# Mutating a minibinder against an Achromobacter DUF2188 protein

The starting design was an 81-residue helical minibinder, set against a DUF2188 domain-containing protein from Achromobacter. All structures and changes in binding described here were computed, not measured.

Target sequence: MIIEIFQRADNMWSFRRIALLGVQEDPGMYPSREAALAAARATYPGETVSEVDSTMDTPPQPHSD

Starting binder: SLREDFERLWSALSEAESLEEKLEIVEKMENPYLRRVFGRFIRRLMENPDISPESRRKIFYADPDEVFEEFLEAVKRLESQ

Modelled complex:
């Protein structure tokens, strides 16, 4: 099944599990995407996480190709 | 067999373009557990606009073995009433 990390309207982060048995939203709110992702992996170890964010979050390499 | 019926269903759901098409396919299944479990699932996706379009697509490409295990769990819960 799929874990979705999302930003709430209040700019806090949360996650939900989308599965046959239903959509399960975590009641926690997290100050960053990374905190929400860590909580999701702790709650549902080994499940696929849907990535909806840009890959531009890769560490920058300003002086090399 | 139930596994074979599930695999045909899951393959057809992955090919259908819209949730309405997917629901029509599910409603034609002979097995009542397949109809009930997957019908409810698709209706939930249709009724929850907060689920991203990417997640709506990706879930139909999940590993069939994982999906079948979750389906069997759903059937088990229905039978324990």

The binder's helix 3 lay along the target's Ala19 to Gly22 stretch, with Val37, Phe38 and Phe41 gathered around target Leu20. A loop and helix 4 covered target Ile2, Glu4, Ile18 and Ser50, while helix 5 reached target Met1, Arg17, Leu20 and Leu21.

Each candidate was compared with the working design, the best one up to that point. Residues belong to the binder unless marked as the target's.

## R44M and R56I

The R44M, R56I variant was predicted to be beneficial and became the working design. Arg44 had hydrogen-bonded to the backbone of target Leu21 and touched Gly22. Met44 lay across target Gly22 and Val23, a plausible home for a flexible, nonpolar side chain, while Arg40 took over the backbone bond. Position 56 had no lasting contact either way, though its contribution was not separated out.

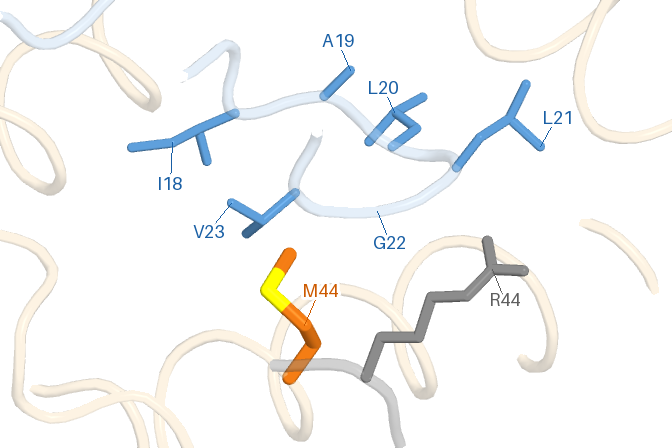
R44M beside target Ile18 through Val23, with the old side chain gray, the new one orange and target residues blue. The close-ups each come from a single predicted structure, whose polar contacts are dashed; some don't hold up in repeat predictions, and the text doesn't count them.

## D50F and K58Y

With D50F and K58Y, the modelled hold was neither tighter nor looser, so both were dropped. Phe50 kept the backbone bond to target Arg16 and added packing against Arg16 and Val23. Tyr58 covered target Ile2 and Ser50, as lysine had. The extra aromatic surface brought no evident gain.

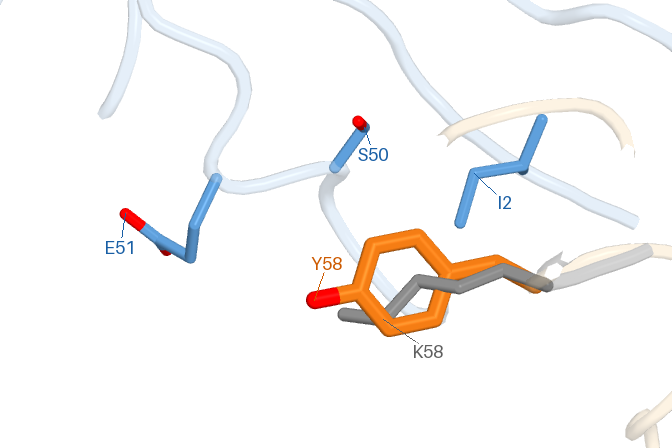
K58Y near target Ile2, Ser50 and Glu51, with the old binder laid onto the new pose.

## E54K and R77V

The binder carrying E54K and R77V outperformed the working design in predicted binding and replaced it. Glu54 had only grazed target Ser50 and Glu51, whereas Lys54 hydrogen-bonded to the Glu51 backbone. Lys58 also found the backbone of target Val49. Val77 kept arginine's contact with target Leu21, without bringing a charge to that greasy side chain. Either mutation could have driven the gain.

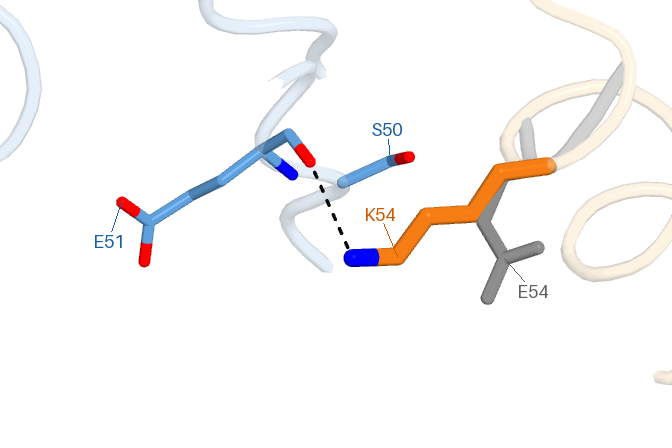
E54K near target Ser50 and Glu51, with the old binder laid onto the new pose.

## R40G, F71L and A74K

R40G, F71L and A74K were expected to weaken binding and were discarded. Gly40 lost arginine's faint touch on target Leu21, and Leu71 stayed marginal to target Leu20. Lys74 met target Leu21 as alanine had, but Val77 lost that contact. Crowding by lysine, or a glycine loosening helix 3, might have been responsible.

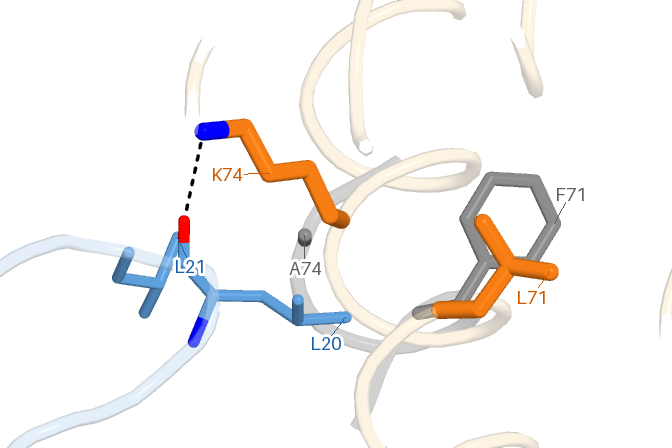
A74K and F71L beside target Leu20 and Leu21.

## F41K, M44W and K54Q

The verdict on F41K, M44W and K54Q was strongly detrimental in the prediction, and they were rejected. No reliable bound arrangement emerged, leaving no new contacts to interpret. Phe41 had covered target Ile18, Ala19 and Leu20, so a charge there was a reasonable suspect. However, Met44's packing and Lys54's hydrogen bond were put at risk too.

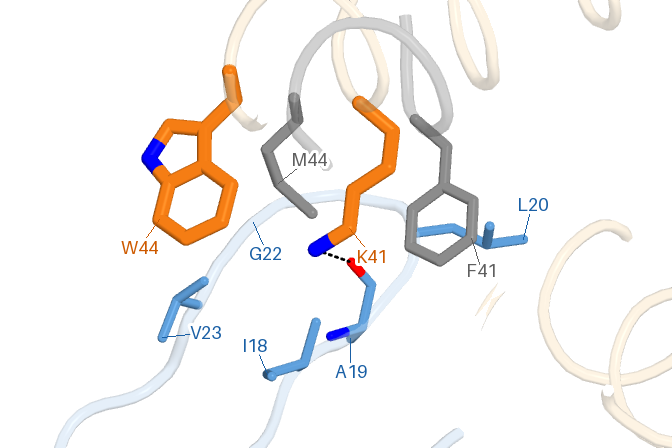
F41K and M44W with target Ile18, Ala19, Leu20, Gly22 and Val23.

## E70R and L78K

E70R with L78K loosened the computed hold and was not kept. Glu70 had hydrogen-bonded to the backbones of target Met1 and Leu20, while Arg70 merely brushed Leu20. Ile59 and Val67 also lost target Met1. Arginine cannot accept hydrogen bonds as a carboxylate does, which may explain the loss. Position 78 made no stable contact before or after.

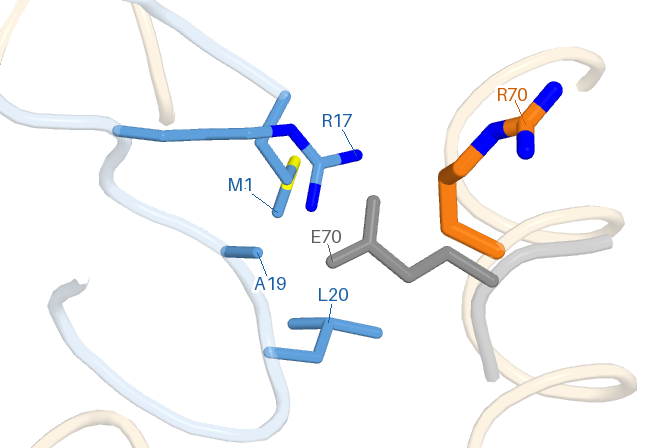
E70R near target Met1, Arg17, Ala19 and Leu20.

## F41I, R57H and K58Y

Carrying F41I, R57H and K58Y, the binder fell far below the working design in predicted binding, and the set was dropped. Ile41 reached target Leu20 but no longer Ile18 or Ala19. Tyr58 kept its packing but lacked the bond to target Val49, and position 57 stayed clear of the target. Since K58Y had appeared in a neutral pair earlier, losing the Phe41 ring seemed the likelier cause.

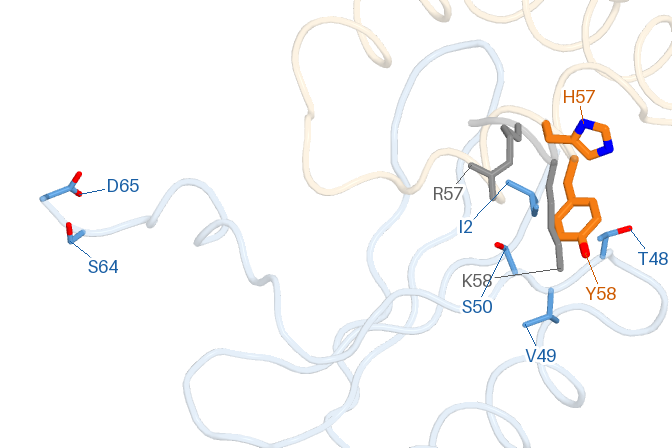
K58Y and R57H with target Ile2, Thr48, Val49, Ser50, Ser64 and Asp65.

## F41L, M44V and V67L

F41L, M44V and V67L were expected to reduce affinity and went no further. Leu41, like isoleucine, held only target Leu20, and the shorter Val44 fell short of target Val23. Leu67 moved from target Met1 to Leu20, which Glu70 released. Staying hydrophobic was apparently not enough without the right reach and shape.

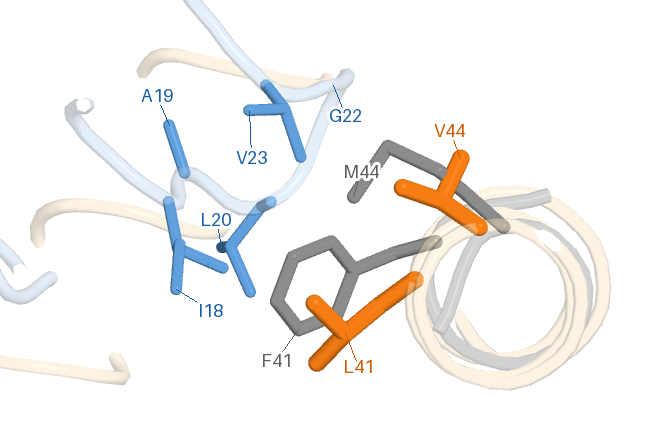
F41L and M44V beside target Ile18, Ala19, Leu20, Gly22 and Val23.

## I51N and F71L

The I51N, F71L variant came out as highly detrimental to predicted binding and was discarded. Ile51 had rested on target Ile18, which the polar Asn51 hardly reached, and Glu70 ended up near the like-charged target Glu47. Breaking the isoleucine pairing probably hurt. Still, Phe71, although peripheral to target Leu20, may have supported the binder's own core.

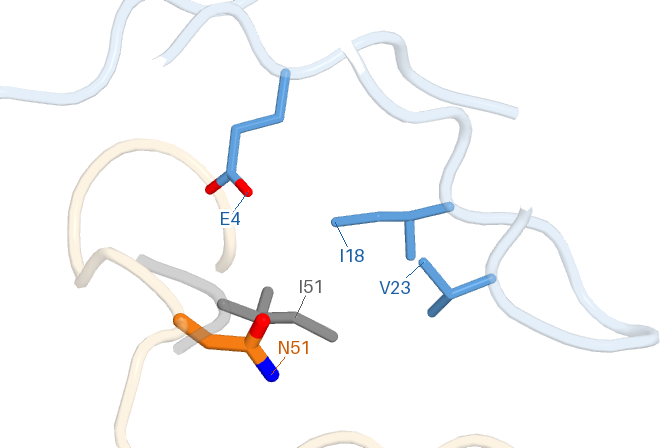
I51N near target Glu4, Ile18 and Val23.

## P53D, K54R and K58R

P53D, K54R and K58R left the modelled hold essentially unchanged and were not adopted. Arg54 lay against target Glu51 instead of bonding to its backbone. Arg58 still covered target Ile2 and Ser50, trading the bond to target Val49 for one to target Ser54. Position 53 stayed out of contact. These polar connections appeared interchangeable.

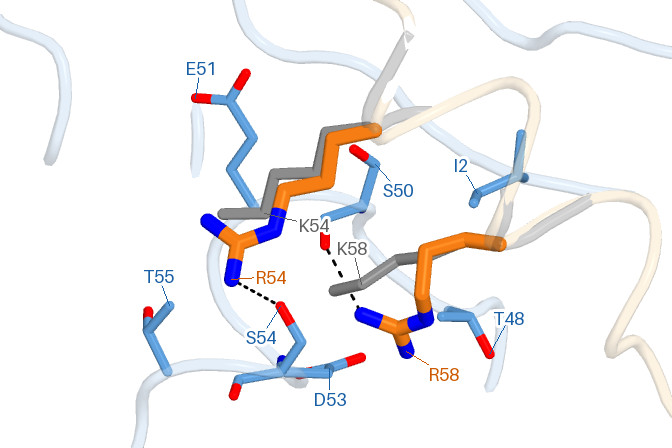
K58R and K54R with target Ile2, Thr48, Ser50, Glu51 and Asp53 through Thr55, the old binder laid onto the new pose.

## K54E and S55T

The binder with K54E and S55T matched the working design in predicted binding, so neither was kept. Glu54 forfeited the bond to target Glu51. Thr55 preserved serine's hydrogen bonds to target Glu4 and Ser50 and added packing on Ile2 and Ser50. A loss and a gain may have cancelled, or both may have mattered little.

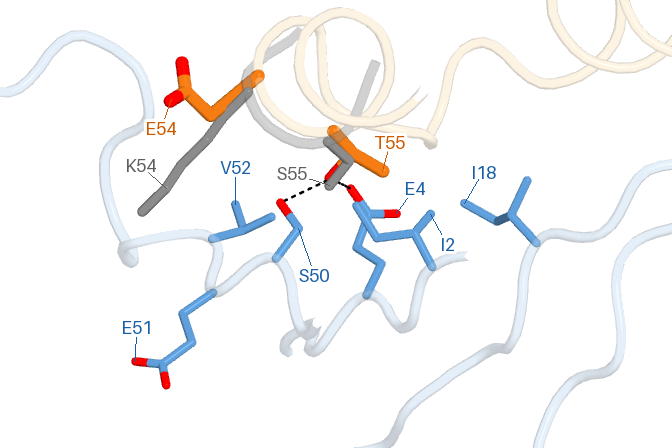
S55T and K54E near target Ile2, Glu4, Ile18, Ser50, Glu51 and Val52.

## F41W, K58P and A74V

F41W, K58P and A74V were expected to weaken binding severely and were rejected. Trp41 gained target Met1 and a bond to the Ala19 backbone but lost Ile18. Pro58 retained only target Ile2, and proline could well have distorted helix 4. Val74 stayed on target Leu21 while Val77 lost it, as had happened with Lys74.

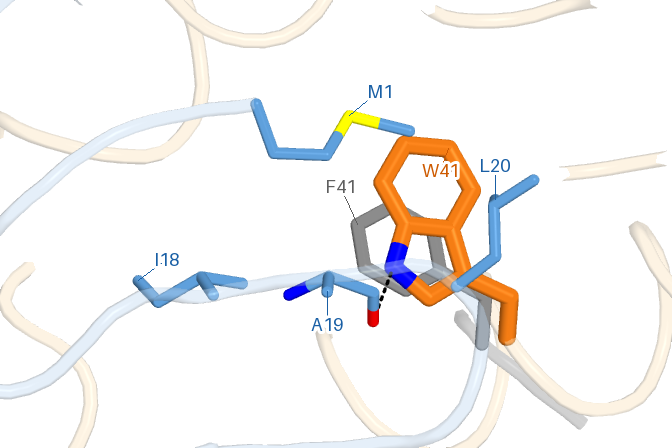
F41W beside target Met1, Ile18, Ala19 and Leu20.

## S55G and I59G

The computed verdict on S55G with I59G was sharply detrimental, and the pair was dropped. Gly55 could not replace serine's bonds to target Glu4 and Ser50, and Gly59 abandoned target Met1, Ile2 and Ile18. The binder shifted, and Lys58 lost target Ile2 and Val49. The glycines probably weakened both the interface and helix 4 itself.

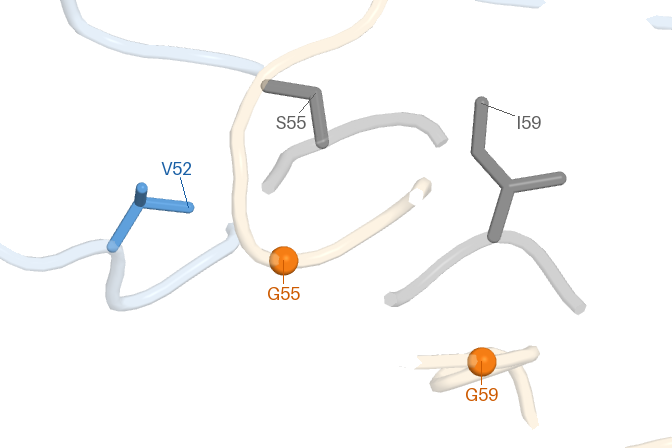
S55G and I59G with target Val52, the old binder laid onto the new pose.

## F38S and F41H

F38S and F41H gave a looser predicted hold and were set aside. Ser38 lost phenylalanine's contact with target Leu20, and Val37 lost it too. His41 still touched target Leu20 and hydrogen-bonded to the Ala19 and Leu20 backbone, but left Ile18. The new bonds seemingly could not repay the lost nonpolar cover.

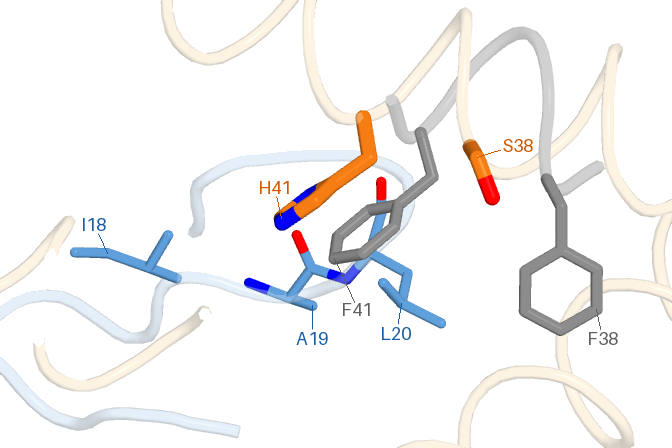
F41H and F38S beside target Ile18, Ala19 and Leu20.

## L45K and V77T

With L45K and V77T, the binder badly underperformed the working design in modelled binding, and both were discarded. Thr77 met target Leu21 as valine had. Leu45 had only skimmed target Ile18, but Lys45 made no lasting contact, and Phe41 lost Ile18 as well. Lysine may have disturbed the packing behind the interface, though the contacts did not fully explain so large a drop.

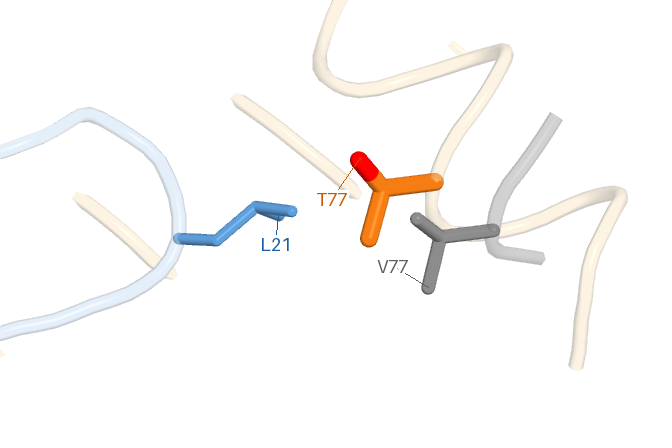
V77T beside target Leu21.

## V26A, N48H and A62L

V26A, N48H and A62L were expected to improve binding and joined the working design. Previously, none of these positions had held a contact. Now His48 lay against target Val23 and Leu62 against target Met1 and Thr48, while Ala26 remained uninvolved. Asp50 formed a salt bridge with target Arg16, though it also neared Glu25. The larger loop residues plausibly widened the interface enough to outweigh Glu70's lost backbone bonds.

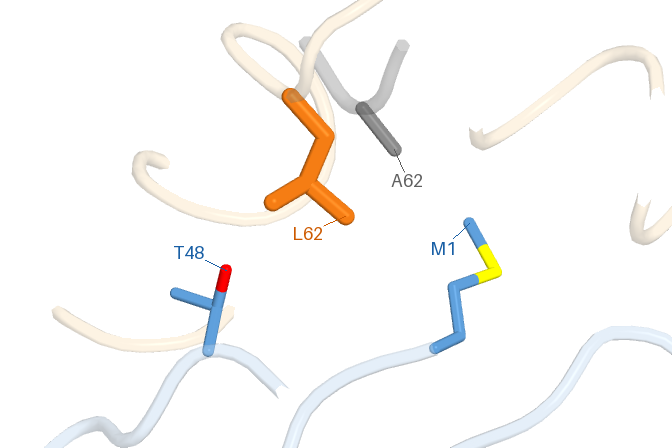
A62L near target Met1 and Thr48.

## K22R and S55T

The K22R, S55T variant was judged beneficial for predicted affinity and became the working design. Lys22 had no stable partner, but Arg22 formed a salt bridge with Asp65 at the target's C-terminus. Thr55 kept the bonds to target Glu4 and Ser50 and added packing against Ser50. S55T had earlier been part of a neutral pair, which hinted at a role for Arg22 without isolating it.

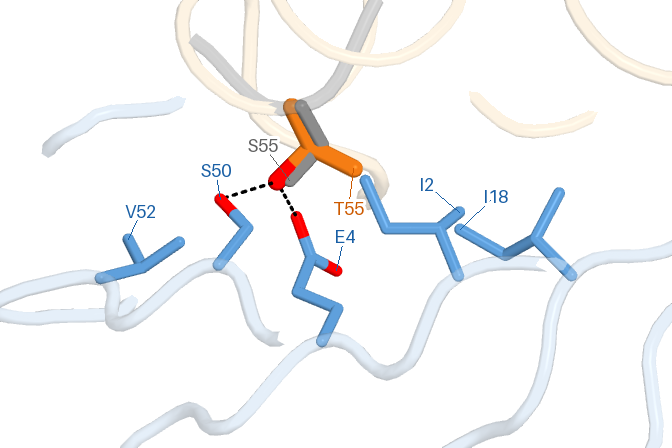
S55T with target Ile2, Glu4, Ile18, Ser50 and Val52.

## L19D and F38W

L19D with F38W slackened the computed hold and was not carried forward. Leu19 had lain against target His63 and shared a backbone hydrogen bond with it, and Asp19 did neither. Trp38 stayed on target Leu20, but Glu70 lost its salt bridge to target Arg17. Releasing the target's tail was one likely cost, and the bulkier ring may have been another.

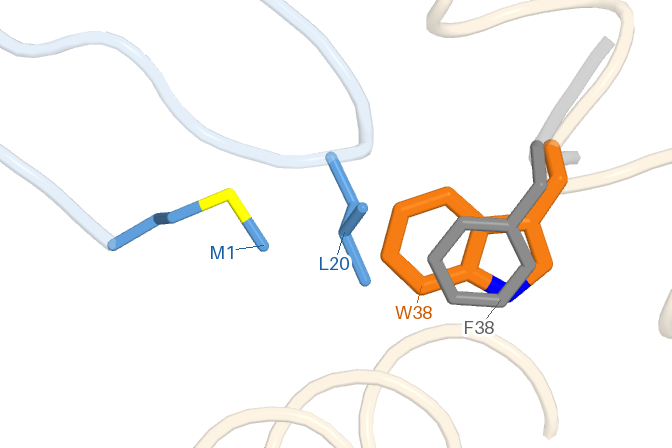
F38W near target Met1 and Leu20.

## H48R and K58E

The binder carrying H48R and K58E drew level with the working design in predicted binding, so neither was adopted. Arg48 traded packing on target Val23 for a salt bridge to Glu25, while approaching the like-charged Arg16. Glu58 left target Ile2 and Val49 but hydrogen-bonded to Ser50, and Thr55 picked up Ile2. These exchanges appeared to balance.

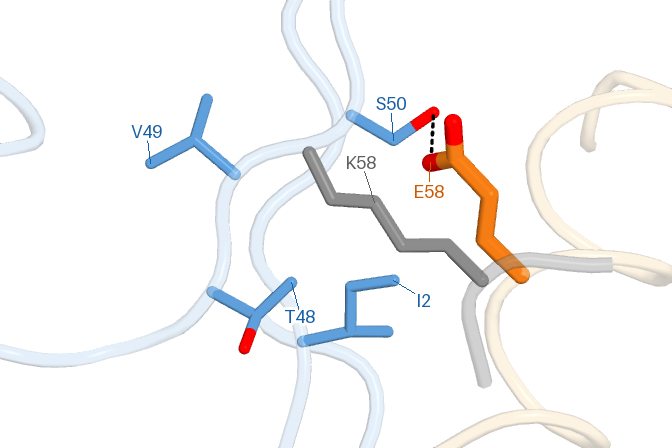
K58E near target Ile2, Thr48, Val49 and Ser50.

## The best design and what the target wants

The best design carried K22R, V26A, R44M, N48H, E54K, S55T, R56I, A62L and R77V. It was predicted to bind far better than the start, with a confidently modelled interface.

Final binder: SLREDFERLWSALSEAESLEERLEIAEKMENPYLRRVFGRFIRMLMEHPDISPKTIRKIFYLDPDEVFEEFLEAVKVLESQ

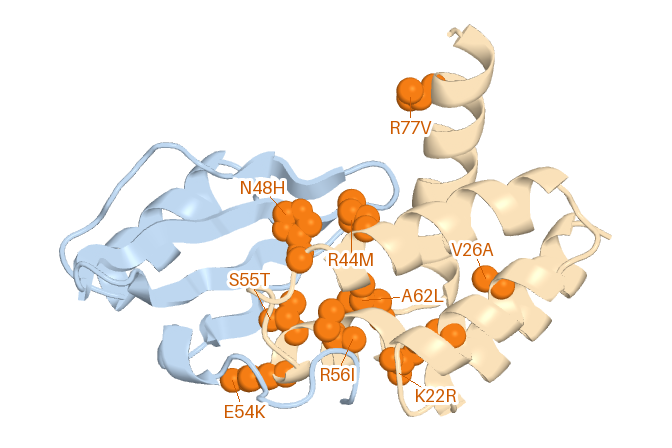
The final complex, with the target pale blue, the binder pale orange and side chains that differ from the start as orange spheres.

Mutations always came in groups, so preferences at single positions are inferences. Above all, the predictions favored nonpolar cover over target Met1, Ile2 and Ile18 through Val23. Phe41 was central, and every candidate replacing it fared worse, whether with an aliphatic, aromatic or charged residue. Around it, they favored Val37 and Phe38 on target Leu20, Met44 reaching target Val23, Ile51 and Ile59 on target Ile18, and small Ala74 and Val77 on target Leu21.

The favored polar anchors were a small hydroxyl side chain at 55, for target Glu4 and Ser50, and glutamate at 70, near target Arg17. At the edges, the best design added His48 and Leu62 and held the target's tail through Leu19 on His63 and Arg22 on Asp65. Positions 54 and 58 accepted either charge in some combinations.

The predictions argued against glycine or proline in the contacting helices, a positive charge at 70, and polar replacements for Leu19, Phe38, Leu45 or Ile51. They favored keeping the hydrophobic center intact and extending contacts outward from it.